# A helical minibinder against a DUF3846 protein

The target was a DUF3846 domain-containing protein from a Kiritimatiellia bacterium. Its site was a largely nonpolar helical surface bordered by loops rich in polar and charged residues.

Target sequence: MNNVLCLGGDAEARDSNERNAKMTRAKVLKIPARGEWSFDEVETDGEGCIQLEAMQSLVGGDIERWCLQGHGLDGLDLFLDEEGKLKEKSYNPKATILSMILLHDDCIVGDAFVCGSDAEGNSVGLTESQELALRRRLSDLGI

Starting binder: SPSSEEAYEALKELYEILYRLAKKRGQYDDAEELKEAFDAFERNGGDPEEMFKKLIKIAREILRNQ

Folding the sequences together gives this model.
Amino acid sequence: MNNVLCLGGDAEARDSNERNAKMTRAKVLKIPARGEWSFDEVETDGEGCIQLEAMQSLVGGDIERWCLQGHGLDGLDLFLDEEGKLKEKSYNPKATILSMILLHDDCIVGDAFVCGSDAEGNSVGLTESQELALRRRLSDLGI
Amino acid sequence: SPSSEEAYEALKELYEILYRLAKKRGQYDDAEELKEAFDAFERNGGDPEEMFKKLIKIAREILRNQ
């Protein structure tokens, strides 16, 4: 009946464990207003979607989303505090420079982060390819 | 709200990044414009928000010329 018992079990279990790990933790690029950027993992809903409360914690307020589509960073969103200027948060030079590749005229204040976006519009972790693209873009911009 | 020191440190960081970027891209007129603007700000003071807007305007020229 089952030709797969000897050969597929361990490989399928490892693949499933990798998929589950990617669904419980999501990699994001954190860009604090002060200090260096870093790639960190944040918790998800267990299905790979980053929870709103985690996103709010990353920026310290209600979130605002800036789409990075069409600038070599397809499928990525930049998030920031939608009320950061009202709260008089500090300027974020690195996030501001990153956002300027979108030809936006606005400065960014407060902590920001970048994550992926799926076809349904959910916020998800960065893939390895997206992380590499971000690292190259950060290097090209000198940040 | 950001202190005067926090605003200055952010402006300095923005200036330094943009200055290096302009030089790396061979946009030496833009690099000199940045330096002149920031040197005048350091010498004479001014409104940090207006300096931020000025640096951002120059940054757009640097990034647009790719």

On binder helix 1, A10, L14, I17, L18 and L21 lay along a strip formed by target Y91, P93, I97, L141 and I143. On helix 3, F52, I56, A59 and L63 covered target Y91, T96, M100 and C107.

All structures and binding effects here were computed, so they are plausible estimates and not measurements. Each mutant carried substitutions in the parent, meaning the best binder up to that point.

## The helix 1 face and its flanks

The first mutant combined L to E at position 14, I to A at 17, L to V at 18 and R to A at 60. Predicted binding was greatly reduced. In the parent, L14, I17 and L18 had converged on target I97, while R60 paired with target D105. The mutant could not be placed reliably on the target. Adding a charge to a nonpolar cluster while shrinking its neighbors probably undermined the interface.

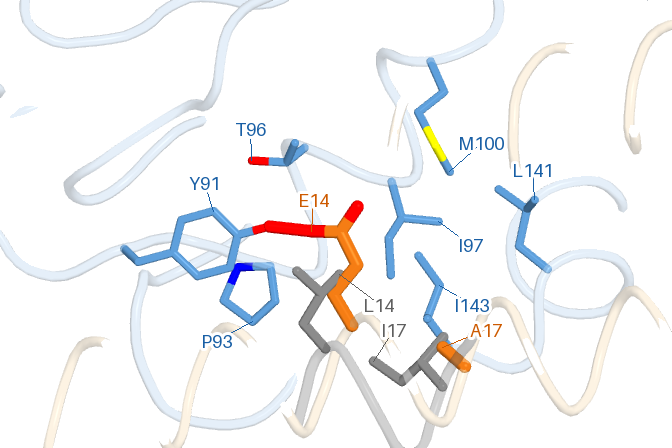
L to E at 14 and I to A at 17, with old side chains gray, new ones orange and target residues, including P93, I97 and I143, blue. Dashes in these pictures mark polar contacts in a single prediction; the text goes by what most predictions agree on, which may be fewer bonds.

Changing E to Q at position 9, E to M at 13, R to A at 20 and R to E at 60 was predicted to impair binding. Binder M13 still lay against target P93 but could not reproduce the salt bridge to target K94. Binder E60 faced target D105 with a like charge. Since positions 9 and 20 had made only glancing contacts, electrostatics at 13 and 60 seemed the likelier cause.

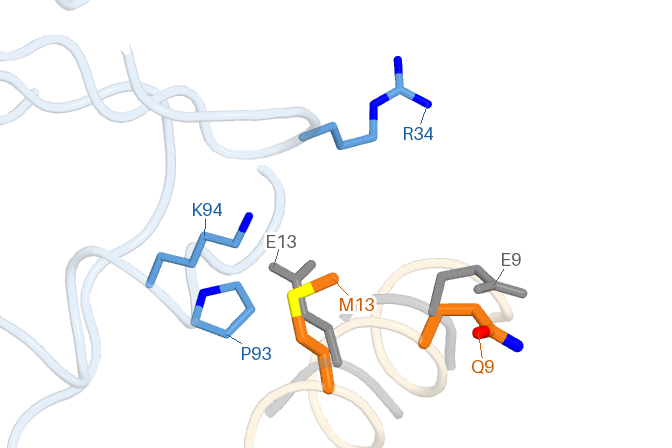
E to M at 13 and E to Q at 9, with target R34, P93 and K94.

The substitutions P to A at position 2, E to I at 9, I to K at 17 and F to L at 52 were computed to be highly unfavorable. Binder L52 kept the phenylalanine's partners. Binder K17, however, lost target I143 and lay against target I97 and K94. A positive charge beside both a nonpolar residue and another lysine was a plausible liability, though it was not tested alone.

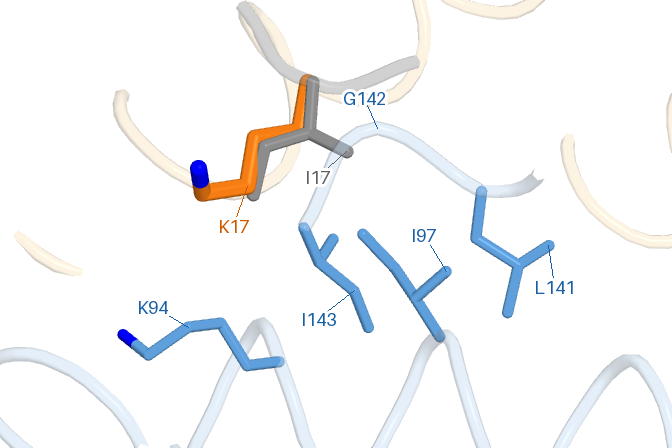
I to K at 17, with target K94, I97 and I143.

With L to F at position 14 and L to A at 21, predicted binding was essentially unchanged, and the parent was retained. The ring at 14 kept target P93 and I97 and also reached target T96 and M100, whereas the alanine at 21 fell short of target L141. The gain may have offset the loss.

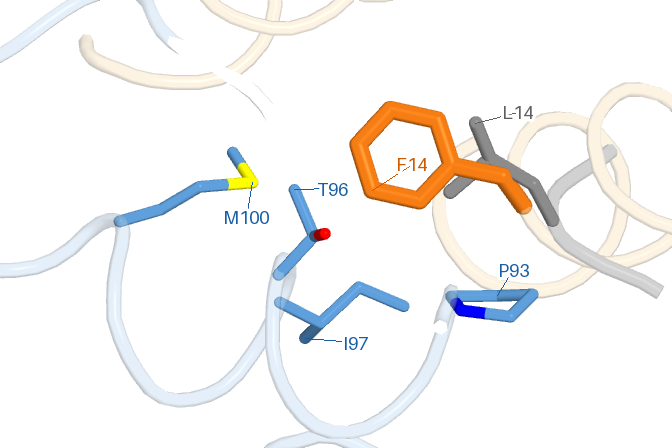
L to F at 14, with target P93, T96, I97 and M100.

## Helix 3 and the surface around target M100

Substituting R to L at position 60 and L to M at 63 was expected to enhance affinity, and this mutant became the parent. Position 60 traded its salt bridge with target D105 for packing along target L103, H104 and D105. The longer, flexible methionine at 63 kept target M100 and extended to target L141. Broader packing apparently outweighed the ion pair, although neither substitution could be credited separately.

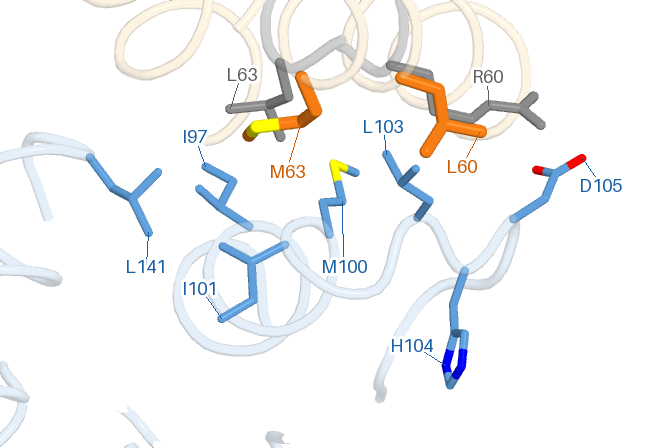
R to L at 60 and L to M at 63, with target M100, L103, H104, D105 and L141.

The next mutant carried L to V at position 18, F to Y at 52, I to S at 56 and M to L at 63. Predicted binding was reduced. Binder Y52 added contact with target P93 and C107, but the other positions withdrew. Binder V18 only grazed target I97, binder S56 lost most of the isoleucine's packing against target T96, M100 and C107, and binder L63 missed target L141. Thinner nonpolar coverage was the likely cost.

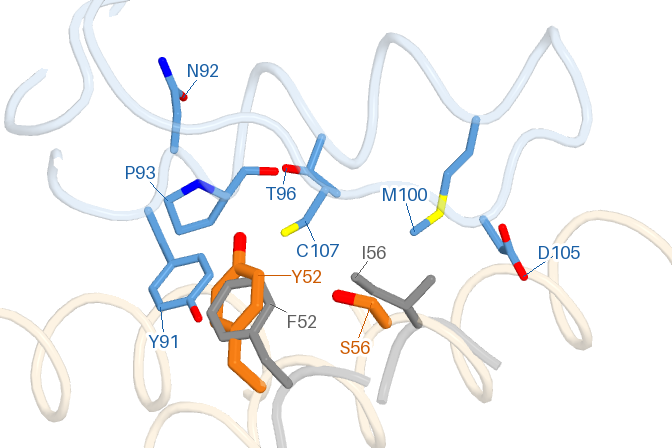
F to Y at 52 and I to S at 56, with target Y91, P93, T96, M100 and C107.

Together, P to R at position 2, E to D at 6, I to V at 56 and L to A at 60 left predicted binding about the same and were not kept. In the binder's N-terminal loop, R2 formed hydrogen bonds to the backbone of target E88 and K89, and nearby D6 gained a salt bridge to target R34. Binder V56 still met target M100, but the alanine at 60 merely brushed the target. Polar gains perhaps balanced the lost packing.

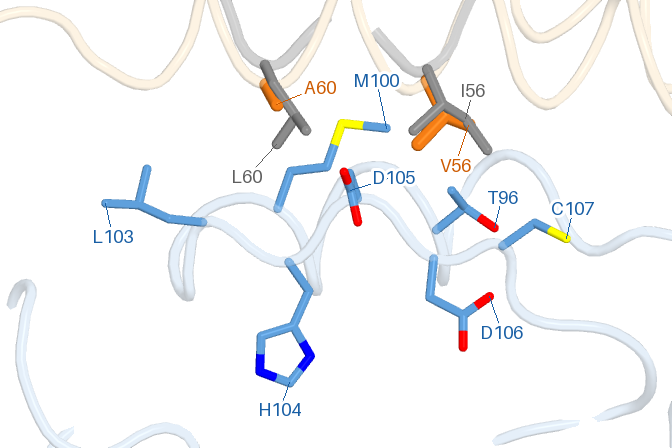
I to V at 56 and L to A at 60, with target T96, M100, L103 and D105.

## Along the helices toward their C-terminal ends

A large drop in predicted binding followed L to E at position 14, I to L at 17, L to A at 21 and K to G at 24. Binder L17 preserved the isoleucine's contacts, but E14 set a carboxylate against target I97, where shedding water was probably costly. Binder A21 scarcely reached target L141, and glycine at 24 removed a hydrogen bond to the backbone of target D140.

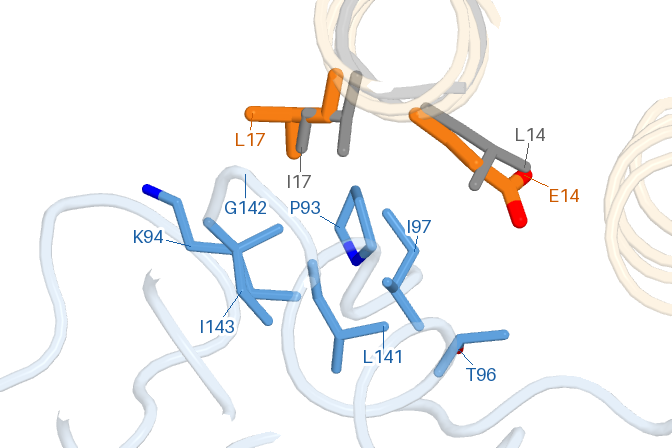
I to L at 17 and L to E at 14, with target P93, I97 and I143.

The combination of E to L at position 6, L to S at 21, K to R at 24 and E to I at 49 was predicted to impair binding severely. Binder R24 maintained the bond to target D140, but leucine at 6 could not hydrogen-bond to target S90. Target L141 lost binder M63 and was only skimmed by binder S21. Losses at both ends of helix 1 may have added up.

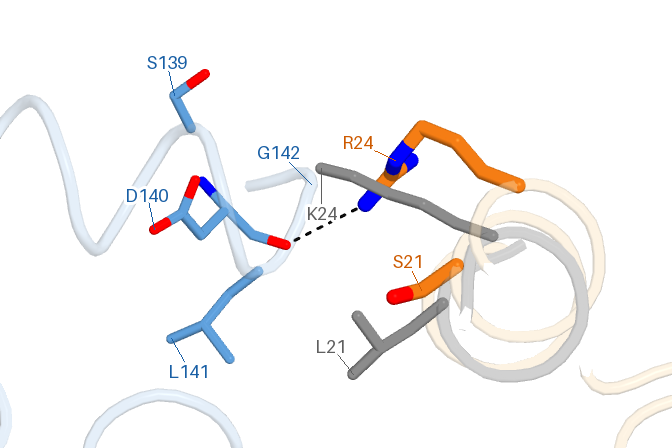
K to R at 24 and L to S at 21, with target D140 and L141.

Another mutant had E to D at position 13, I to S at 56, L to T at 60 and R to F at 64. Its expected affinity was much lower. Position 13 switched its salt bridge from target K94 to target R34, and binder F64 gained nonpolar contacts. Meanwhile, binder S56 made only faint contact with target T96 and M100, and binder T60 disengaged. Small polar side chains seemed poor replacements on this face of helix 3.

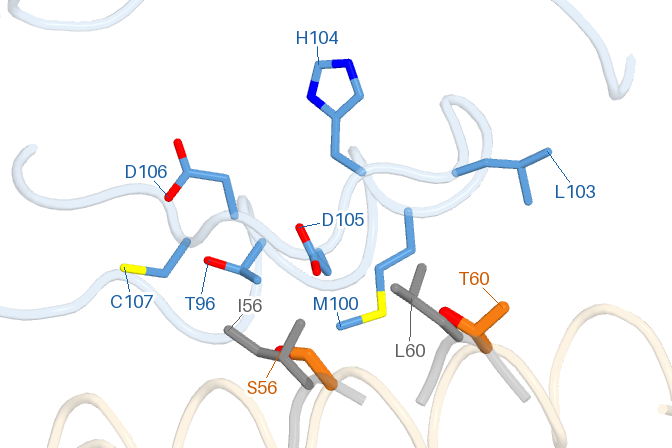
I to S at 56 and L to T at 60, with target T96, M100, L103 and C107.

## The surface around target Y91 and P93

Changing A to Y at position 10 and A to F at 59 was computed to be strongly unfavorable. The alanine at 10 had sat against target Y91 and P93. Tyrosine added a hydrogen bond to target T96, and binder F59 reached beyond target M100 to I101. Yet the binder shifted: its F52 left target Y91, and its I56 left target T96 and C107. The added bulk appeared to displace existing packing.

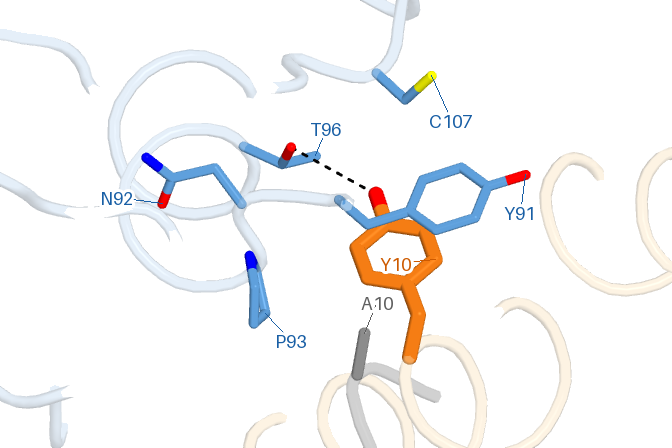
A to Y at 10, with target Y91, P93, T96 and C107.

When A to Y at position 10 was paired with L to W at 60, predicted binding was again greatly reduced. Binder W60 retained target L103 and D105 but lost H104. Binder F52 and I56 lost the same partners as in the previous mutant, which pointed to the shared tyrosine as a probable wedge.

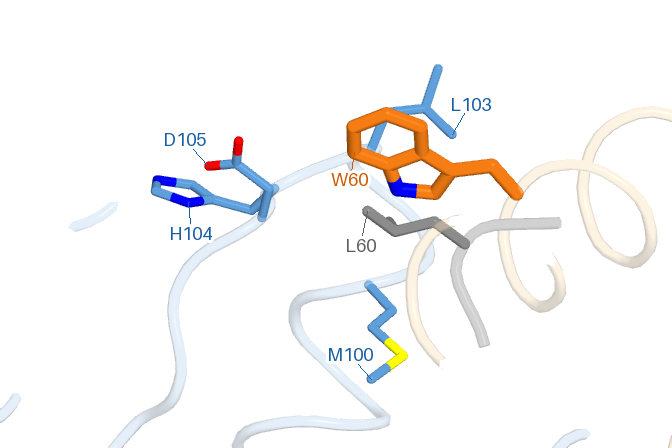
L to W at 60, with target M100, L103, H104 and D105.

The pair E to D at position 6 and E to N at 49 was computed to be roughly neutral, so the parent stood. The shorter acid at 6 still hydrogen-bonded to target S90, and binder N49 turned a marginal contact with target Y91 into a hydrogen bond. Such bonds compete with water, which may explain the lack of benefit.

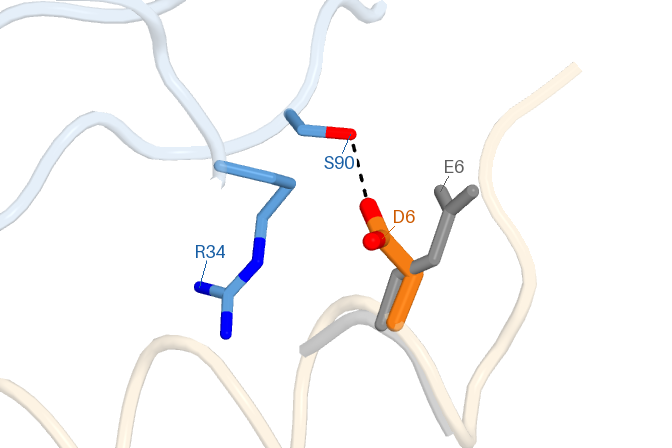
E to D at 6, with target R34 and S90.

With P to R at position 2, A to S at 10, I to V at 56 and A to G at 59, predicted binding was improved, and all four entered the parent. Where proline had rested on target S90 and Y91, binder R2 packed against target E88 and Y91 and bonded to the backbone of target E88 and K89. Binder S10 kept the alanine's contacts. Positions 56 and 59 gave up some packing, while binder L18 gained target M100. Smaller residues may have let the helices settle differently. The substitutions at 2 and 56 had also appeared in a neutral mutant, so no single change could be credited.

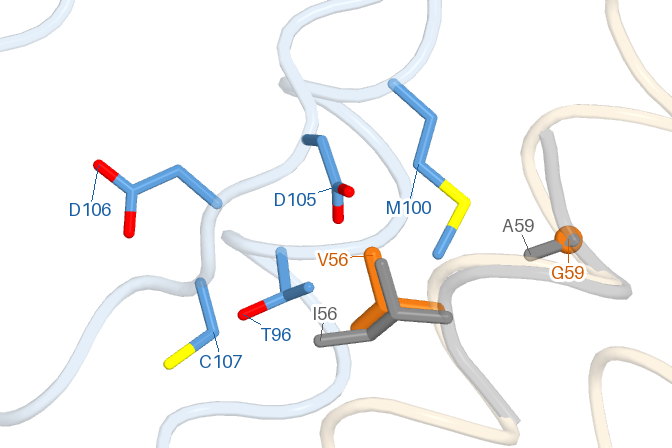
I to V at 56 and A to G at 59, with target T96, M100 and C107.

Substituting S to W at position 10 and K to Y at 57 was expected to reduce affinity sharply. Tryptophan spread onto target N92 and C107, but binder F52 again lost target Y91, consistent with crowding at 10. The tyrosine at 57 also forfeited the lysine's salt bridge to target D105.

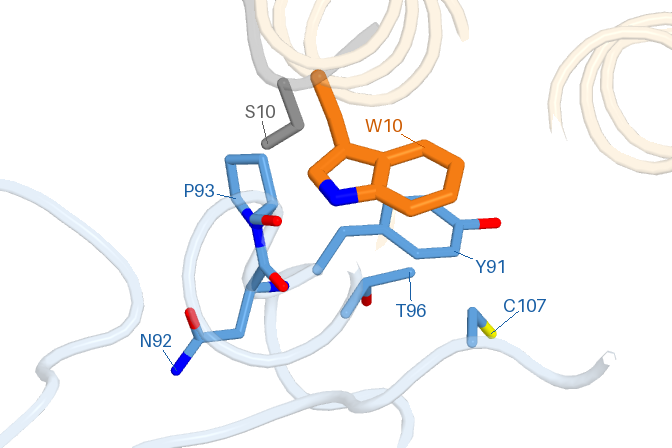
S to W at 10, with target Y91, N92, P93 and C107.

## The rim and outer surface

After E to S at position 49 and M to E at 51, predicted binding was practically unchanged, and the parent was kept. Either residue at 49 only grazed target Y91, and neither at 51 made lasting contact, so little seemed to be at stake in this part of helix 3.

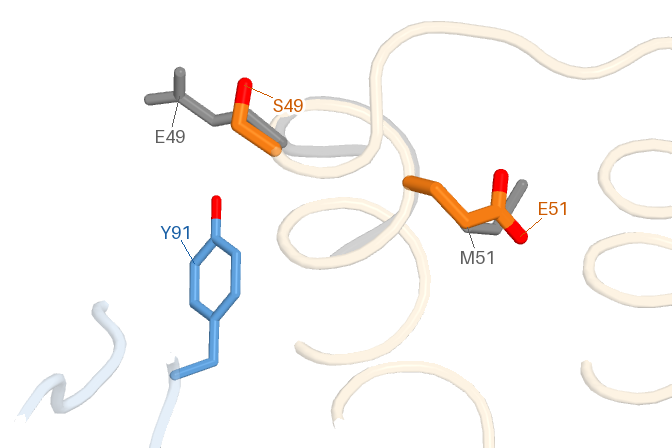
E to S at 49 and M to E at 51, with target Y91.

The substitutions E to R at position 5 and E to D at 32 had no appreciable predicted effect and were not adopted. These positions, on helices 1 and 2, had no stable target partner before or after, which probably explained why even a charge reversal was tolerated.

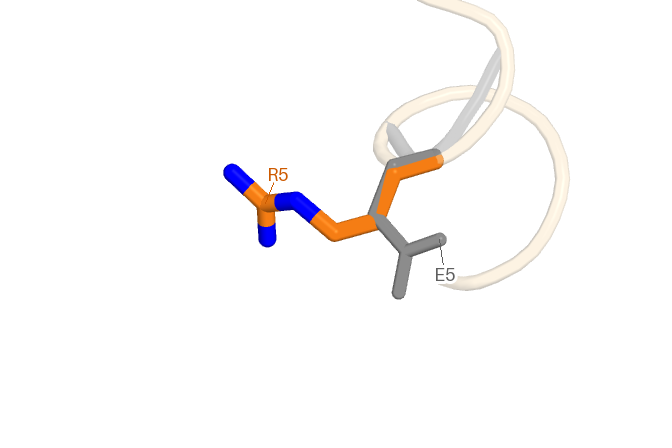
E to R at 5, with no target residue near enough to be drawn.

## The interface as a whole

The best design carried P to R at position 2, A to S at 10, I to V at 56, A to G at 59, R to L at 60 and L to M at 63. Its predicted binding was greatly improved over the start.

Final binder: SRSSEEAYESLKELYEILYRLAKKRGQYDDAEELKEAFDAFERNGGDPEEMFKKLVKIGLEIMRNQ

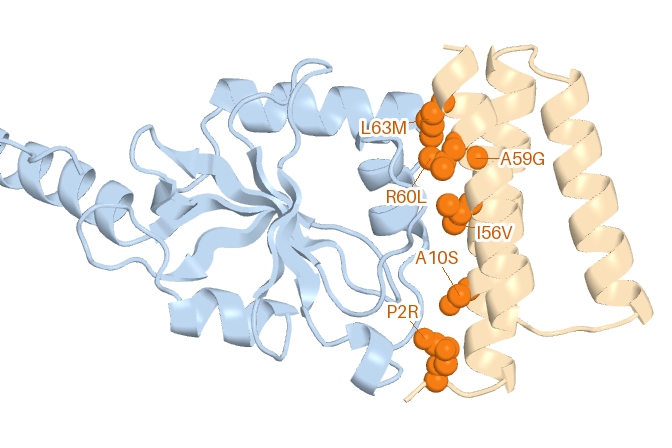
The final complex, with the target pale blue, the binder pale orange and side chains that differ from the start as orange spheres.

Because substitutions always came in groups, preferences at single positions remained inferences. The predictions favored a continuous nonpolar face: binder positions 14, 17, 18 and 21 over target I97, I143 and L141, phenylalanine at 52 against target Y91, and valine or isoleucine at 56 on target M100. Leucine at 60 and methionine at 63 extended that face toward target L103 and L141, while positions 10 and 59 fared best when small. Around this core, the favored design placed binder R2 and K24 against the target backbone, binder E6 by target S90, and binder E9, E13 and K57 opposite target R34, K94 and D105, respectively.

The predictions disfavored designs with a charge at binder position 14 or 17, an aromatic ring at 10, serine at 56, or an acid at 60 facing target D105.